The target is a GNAT family acetyltransferase from Lachnospiraceae.

Target sequence: MVQRKDLLHLSFYEKSPYLGSDGPLRYRIEKSEEGEDDAKKKVMKVTIWPGPFSFDKTPEEKMSSVNFEFKEEALDEIAKWISEKSSEMKES

Starting binder: SKEVREIIEKARFLYNKFMEAPPDSAPREDYFENFRPYMNYVVDIFKDDPKKRKEALKVLDKLEKEIIKELNQ

Computed backbone of the complex, before any changes:
Amino acid sequence: MVQRKDLLHLSFYEKSPYLGSDGPLRYRIEKSEEGEDDAKKKVMKVTIWPGPFSFDKTPEEKMSSVNFEFKEEALDEIAKWISEKSSEMKES
Amino acid sequence: SKEVREIIEKARFLYNKFMEAPPDSAPREDYFENFRPYMNYVVDIFKDDPKKRKEALKVLDKLEKEIIKELNQ
């Protein structure tokens, strides 16, 4: 299970991605952008994939990504979402 | 201080996750790769407070040395 305390403060993500795992589930949390031109906004991109390999060594077709708002409250949602996906992966 | 203590606790958490991961595993590599950016983050947040910066980095530098030693085994 991934808890909010397993993640860092929002200000860390302004400058660096974060890598983690929960059993067989691997995840990367990073700043990204979505939209175009005057609708472009900063987001938190969360990518998950099944182990055992690192992000760079895992085929893209095994990866799933979801965007969250770039704000502190989203980190609670991210921890919950990753935990749900981790549980689903362990059950399959 | 409270701020420095919280920074150290998170660094200890990252260190513990590294040590708990199996040797030569991707999770071990991941938590090692988190550690240096976290040290850079600490330098940045205390850029105007050299006393807090020095206090935090004293612990973080020691933890980094231990991680590197473990990787070289």

All structures and binding effects here are model predictions, so experiments could show something different.

The first variant makes the replacement D44N in the binder's second helix, where D44 forms a salt bridge with the target's K15. As long as D44N is included, the binder is predicted to track the starting design closely. The neutral asparagine finds no lasting partner, which suggests that the salt bridge adds little. The starting design remains the incumbent, the best so far and the base for the next variant.

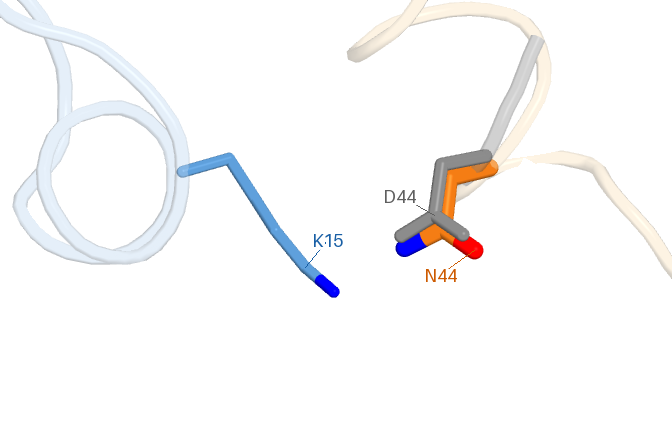
D44N beside the target's K15, with the old side chain in gray, the new one in orange and target residues in blue. These views use one predicted model apiece and draw its polar contacts as dashes; a bond that most other predictions lack is treated as absent in the text.

Next come L14M and A26E. In the first helix, L14 rests against the target's Y18, while A26 in the second only grazes target residues R26, P52, F53 and S54. Should the binder carry both, its predicted affinity falls. M14 still meets Y18, and E26 reaches the target's F53 and S54 and forms a salt bridge with its K57. These contacts don't explain the loss, and the pair is dropped.

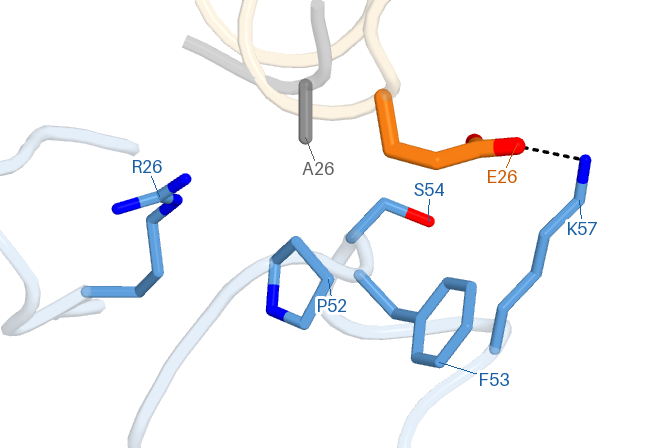
A26E with the target's R26, P52, F53, S54 and K57.

Y38F and D44E alter a tyrosine lying against the target's F12 and the aspartate paired with its K15. Carrying them, the binder is expected to attach about as firmly as before. F38 shifts to the target's L8, and E44 keeps its charge but loses the bridge, which again looks dispensable. Neither is kept.

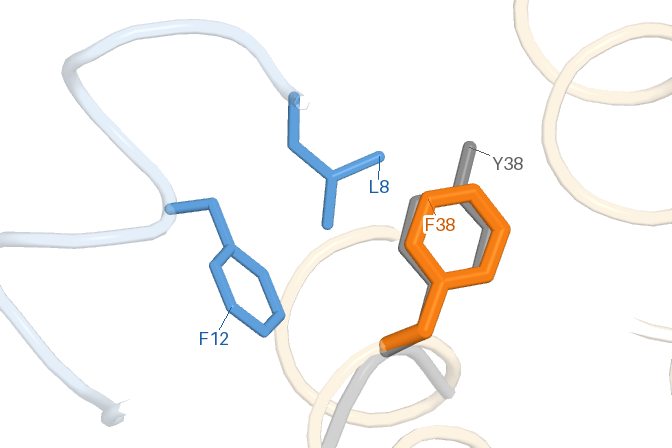
Y38F with the target's L8 and F12.

The next variant combines K10E with A26S. K10, in the first helix, touches the target's L8 and hydrogen-bonds to the backbone at K5 and L7, while A26 makes only glancing contact. With this pair, predicted binding improves. E10 lies against the target's L8 and H9, hydrogen-bonding to the histidine's backbone and side chain, and the small hydroxyl of S26 bonds to the target's R26. Either change could be responsible, and both enter the incumbent.

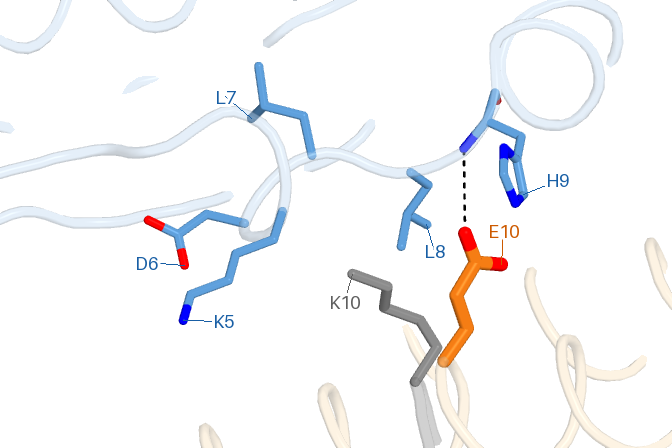
K10E with target residues K5, D6, L7, L8 and H9.

E10L and L14R replace the glutamate bonded to the target's H9 and the leucine that now touches its L8 and Y18. Taken together, they appear in the model to disfavor binding strongly. No reliable bound arrangement emerges, so there are no contacts to inspect. Leucine cannot make side-chain hydrogen bonds, and arginine brings charge to a greasy patch, so either might be at fault. The incumbent stands.

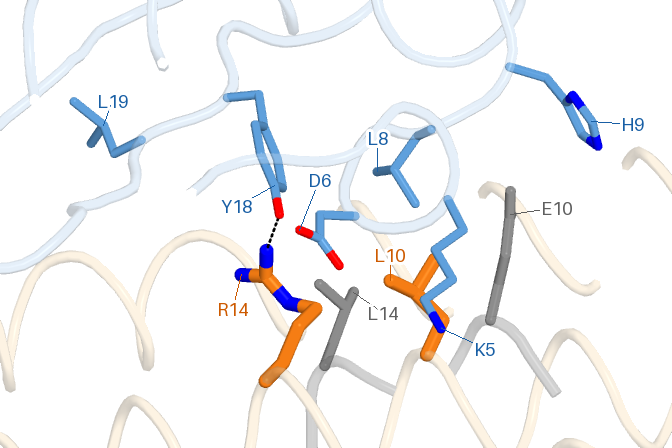
E10L and L14R with the target's K5, D6, L8, H9, Y18 and L19.

E10R revisits the partner of the target's H9, this time alongside D30E. D30, in the second helix, sits against the target's L19 and forms a salt bridge with its R26. As long as these two are included, the binder is expected to underperform the incumbent badly. Again the model cannot place it with confidence. Charge reversal at 10 or extra length at 30 could be the cause, and both are discarded.

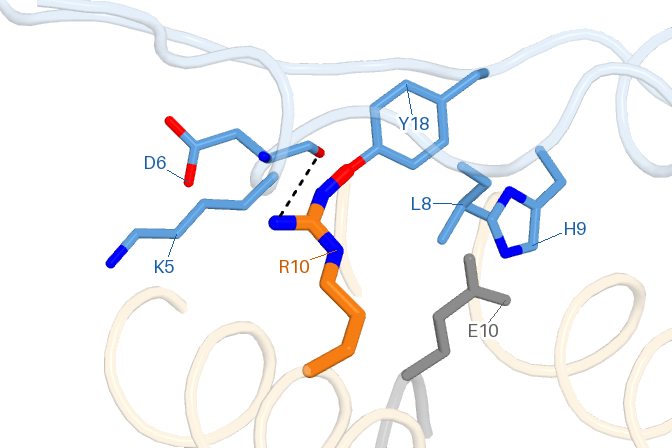
E10R with the target's K5, D6, L8, H9 and Y18.

Y38F now comes alone, at a tyrosine that touches the target's L8 and F12. Should the binder carry it, computed affinity holds steady. Phenylalanine keeps both contacts, so the ring probably matters more than the hydroxyl. The incumbent retains Y38.

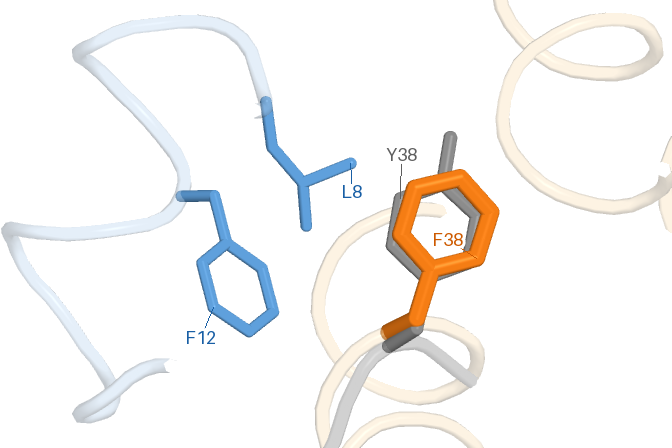
Y38F between the target's L8 and F12.

E10Q is paired with Y41F. E10 bonds to the target's H9, while Y41, in the second helix, lies against target residues S11 and F12 and hydrogen-bonds to the serine. Carrying both, the binder is predicted to attach with similar firmness. Q10 stays beside the target's L8 and bonds to its L7 backbone instead, and F41 touches its H9, S11 and F12. The original hydrogen bonds seem replaceable, but the incumbent is unchanged.

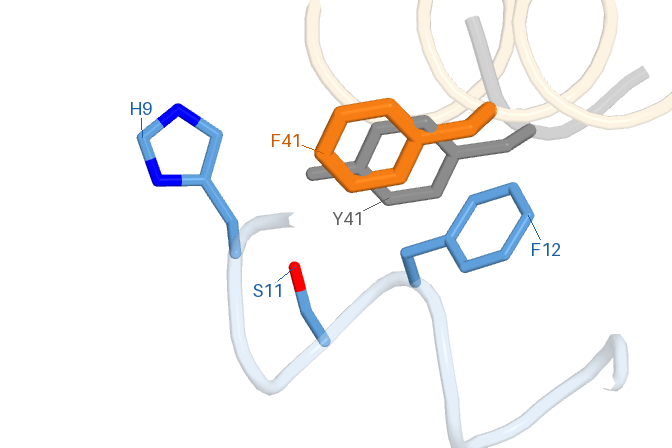
Y41F with the target's H9, S11 and F12.

K2L changes a loop residue at the binder's N-terminus that has no stable contact with the target. With this single replacement, modelled binding improves. L2 settles against the target's H9, probably because a nonpolar side chain covers the histidine ring more readily than a flexible, charged lysine does. L2 joins the incumbent.

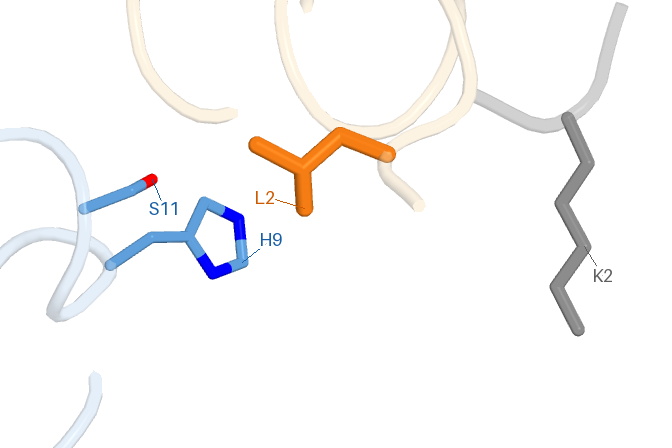
K2L near the target's H9 and S11, with the old binder laid onto the new pose.

L14I and S26R replace the leucine spanning the target's L8 and Y18 and the serine bonded to the target's R26. Together they appear to disfavor binding in the prediction. I14 keeps L8 but loses Y18, while the binder's new arginine gives up the hydrogen bond and lies against the target's S54. Isoleucine's different branching may fit poorly, or the long cation may be unwelcome near the target's arginine. Neither is carried forward.

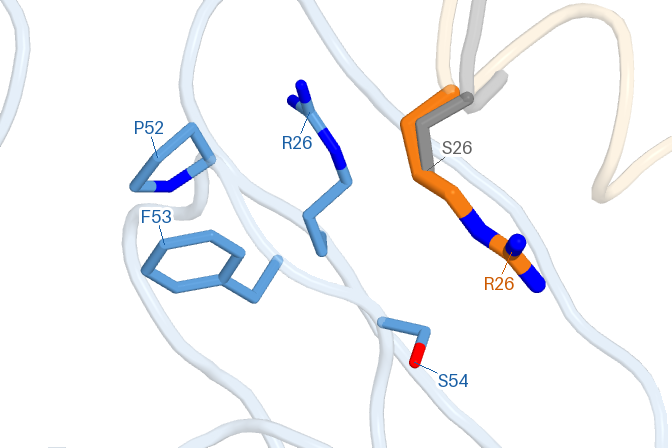
S26R with the target's R26, P52, F53 and S54.

Y31F removes the hydroxyl from a second-helix tyrosine that covers the target's G20 and hydrogen-bonds to its S21 backbone. As long as Y31F is included, the binder should track the incumbent closely in predicted affinity. F31 makes no persistent contact, though the binder's K17 gains a salt bridge with the target's D6. The hydroxyl's bond seems nonessential, or is offset by such shifts. Y31 stays.

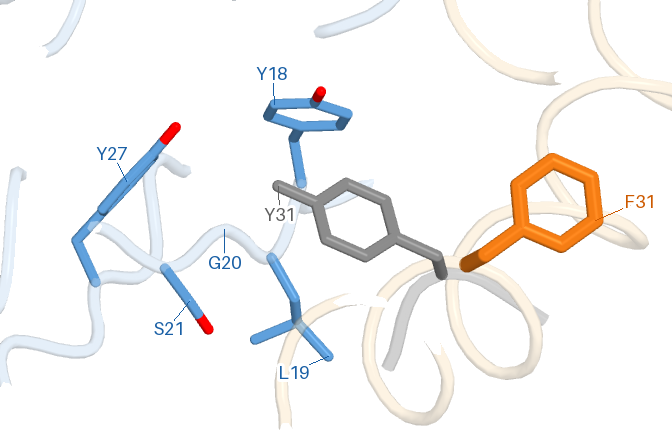
Y31F with the target's Y18, L19, G20, S21 and Y27.

N34H changes a second-helix asparagine that nestles against the target's strand residues Y18 and L19 and hydrogen-bonds to the L19 backbone. Should the binder carry it, predicted affinity falls sharply. Histidine makes the same contacts, and although the binder's L14 loses touch with the target's L8, that hardly explains so large a drop. The ring may be too bulky to sit comfortably against the strand. N34 is retained.

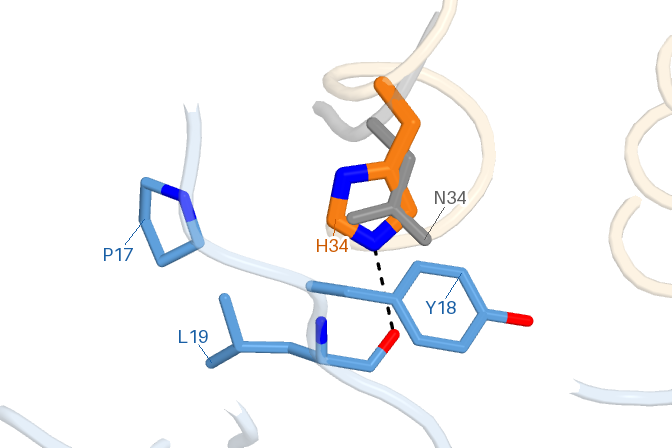
N34H with the target's P17, Y18 and L19.

D30W replaces the aspartate that touches the target's L19 and pairs with its R26. Carrying it, the binder is expected to attach far less firmly. Tryptophan only brushes L19, the salt bridge is gone, and the binder's S26 and P27 lose their hold on the target's R26 as well. A short acidic side chain probably anchors this whole corner, and the incumbent keeps it.

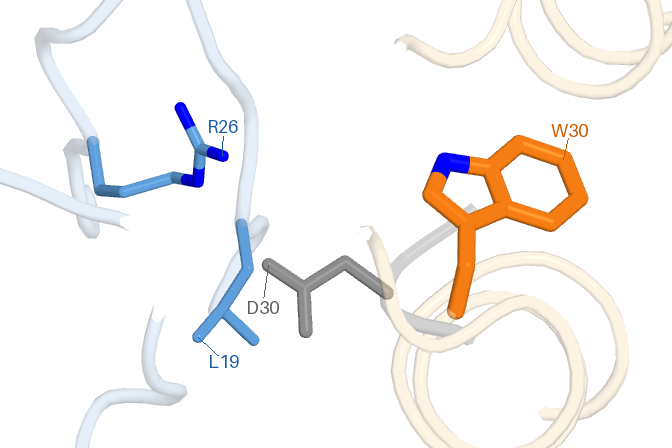
D30W with the target's L19 and R26.

E10Y puts an aromatic ring in place of the glutamate that touches the target's L8 and H9 and bonds to the H9 backbone. Here, predicted binding holds. Y10 lies against target residues D6 and L8 and hydrogen-bonds to the D6 backbone and to Y18, while the binder's Y41 loses its bond to the target's S11. Position 10 seems able to trade one set of polar partners for another. E10 remains.

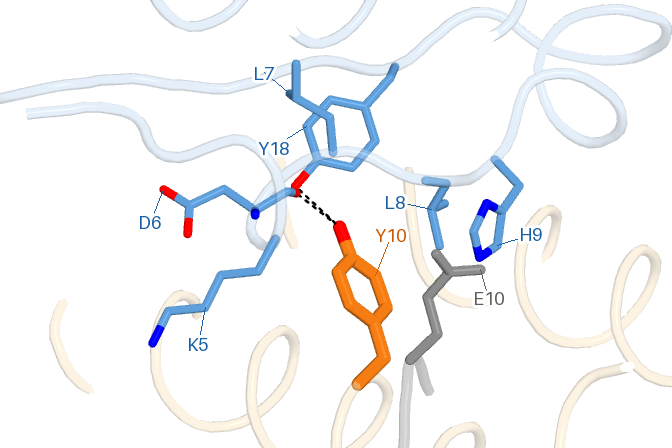
E10Y with the target's K5, D6, L7, L8, H9 and Y18.

E10Q returns with D30V, altering the binder's partners for the target's H9 and R26. Taken together, they appear to weigh heavily against modelled binding. Q10 touches only the target's L8, and V30 meets its L19 and G20 but cannot form the salt bridge. Because Q10 was tolerated in an earlier pair and D30W did badly alone, suspicion falls on the valine, though this variant doesn't isolate it. Both are dropped.

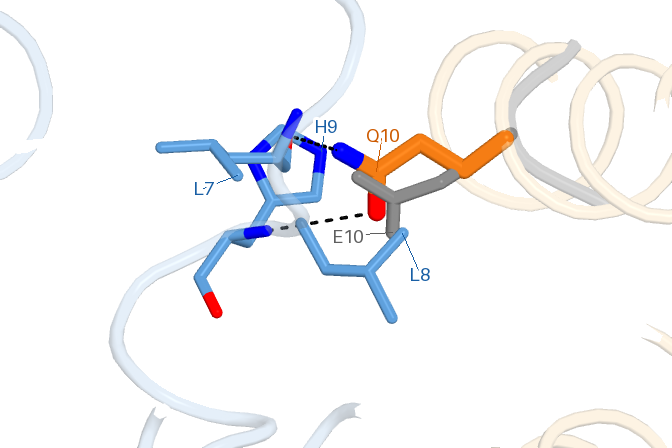
E10Q with the target's L7, L8 and H9.

F13M and P27I change a first-helix residue touching the target's D6 and a second-helix residue touching its S21 and R26. As long as both are included, the binder is predicted to outbind the incumbent. M13 and I27 keep those same partners. Elsewhere, the binder's K17 forms a salt bridge with the target's D6, S26 bonds to the target's P52 backbone, and Y31 reaches the target's Y18. Flexible methionine or the removal of a rigid proline may let the helices settle closer, but the credit can't be divided. This becomes the incumbent.

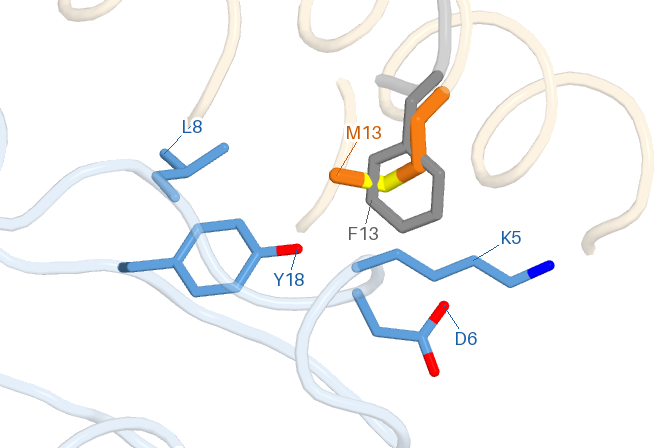
F13M with the target's K5, D6, L8 and Y18.

E33M and Y38R replace a second-helix glutamate that skims the target's L19 and the tyrosine against its L8 and F12. Should the binder carry them, expected affinity falls. M33 finds no steady partner, and R38 scarcely reaches L8 or F12. Since phenylalanine was tolerated at 38, swapping a ring for a charge on this hydrophobic patch is a plausible cause, although M33 may contribute. Neither is kept.

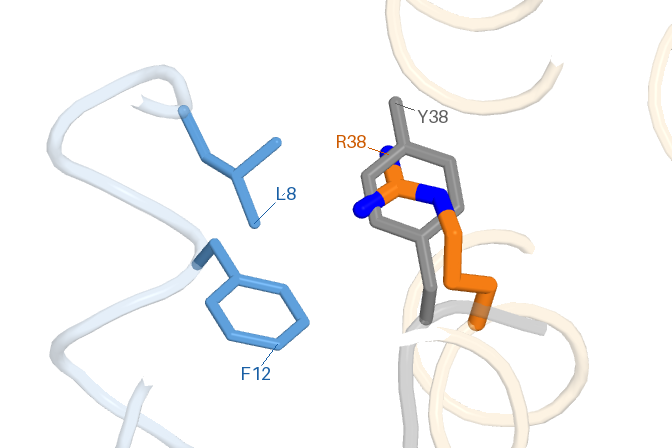
Y38R with the target's L8 and F12.

Y31F is tried again, now that the tyrosine touches the target's Y18 and G20 as well as bonding to its S21 backbone. Carrying it, the binder is predicted to attach about as firmly. F31 keeps the contacts with Y18 and G20, and losing the hydrogen bond again seems to cost little. The incumbent is unchanged.

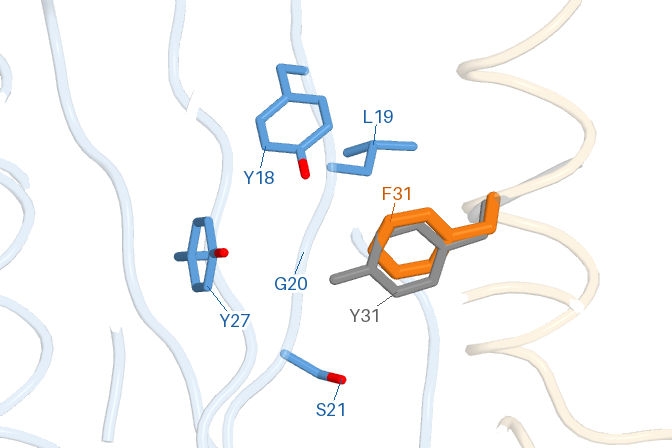
Y31F in the updated binder, with the target's Y18, L19, G20, S21 and Y27.

The best design overall carries K2L, K10E, F13M, A26S and P27I. It is predicted to bind far better than the start, and its interface is modelled with confidence.

Final binder: SLEVREIIEEARMLYNKFMEAPPDSSIREDYFENFRPYMNYVVDIFKDDPKKRKEALKVLDKLEKEIIKELNQ

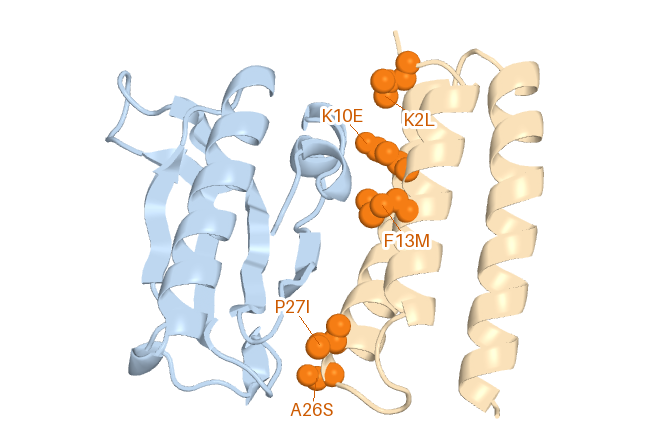
The final complex, with the target in pale blue, the binder in pale orange and the side chains that differ from the start as orange spheres.

Against this target, the predictions most clearly favor two short polar side chains on the binder's second helix: D30, paired with the target's R26, and N34, bonded to its L19 backbone. Tryptophan at 30 and histidine at 34 are each very costly, and glutamate and valine at 30 appear only in pairs that fare far worse. Nearby, the predictions favor a small serine at 26 and isoleucine at 27, while variants with long charged residues at 26 lose ground.

They also favor nonpolar cover for the target's H9, L8, Y18 and F12, supplied by leucines at binder positions 2 and 14 and aromatic rings at 31, 38 and 41. Variants with arginine at 14 or 38 do worse. Beside the target's D6, the best design has M13 and K17. Position 10 accepts several hydrogen-bonding residues, including glutamate, glutamine and tyrosine, whereas leucine and arginine there occur only in pairs with large predicted losses. The tyrosine hydroxyls at 31, 38 and 41 and the salt bridge from 44 appear optional.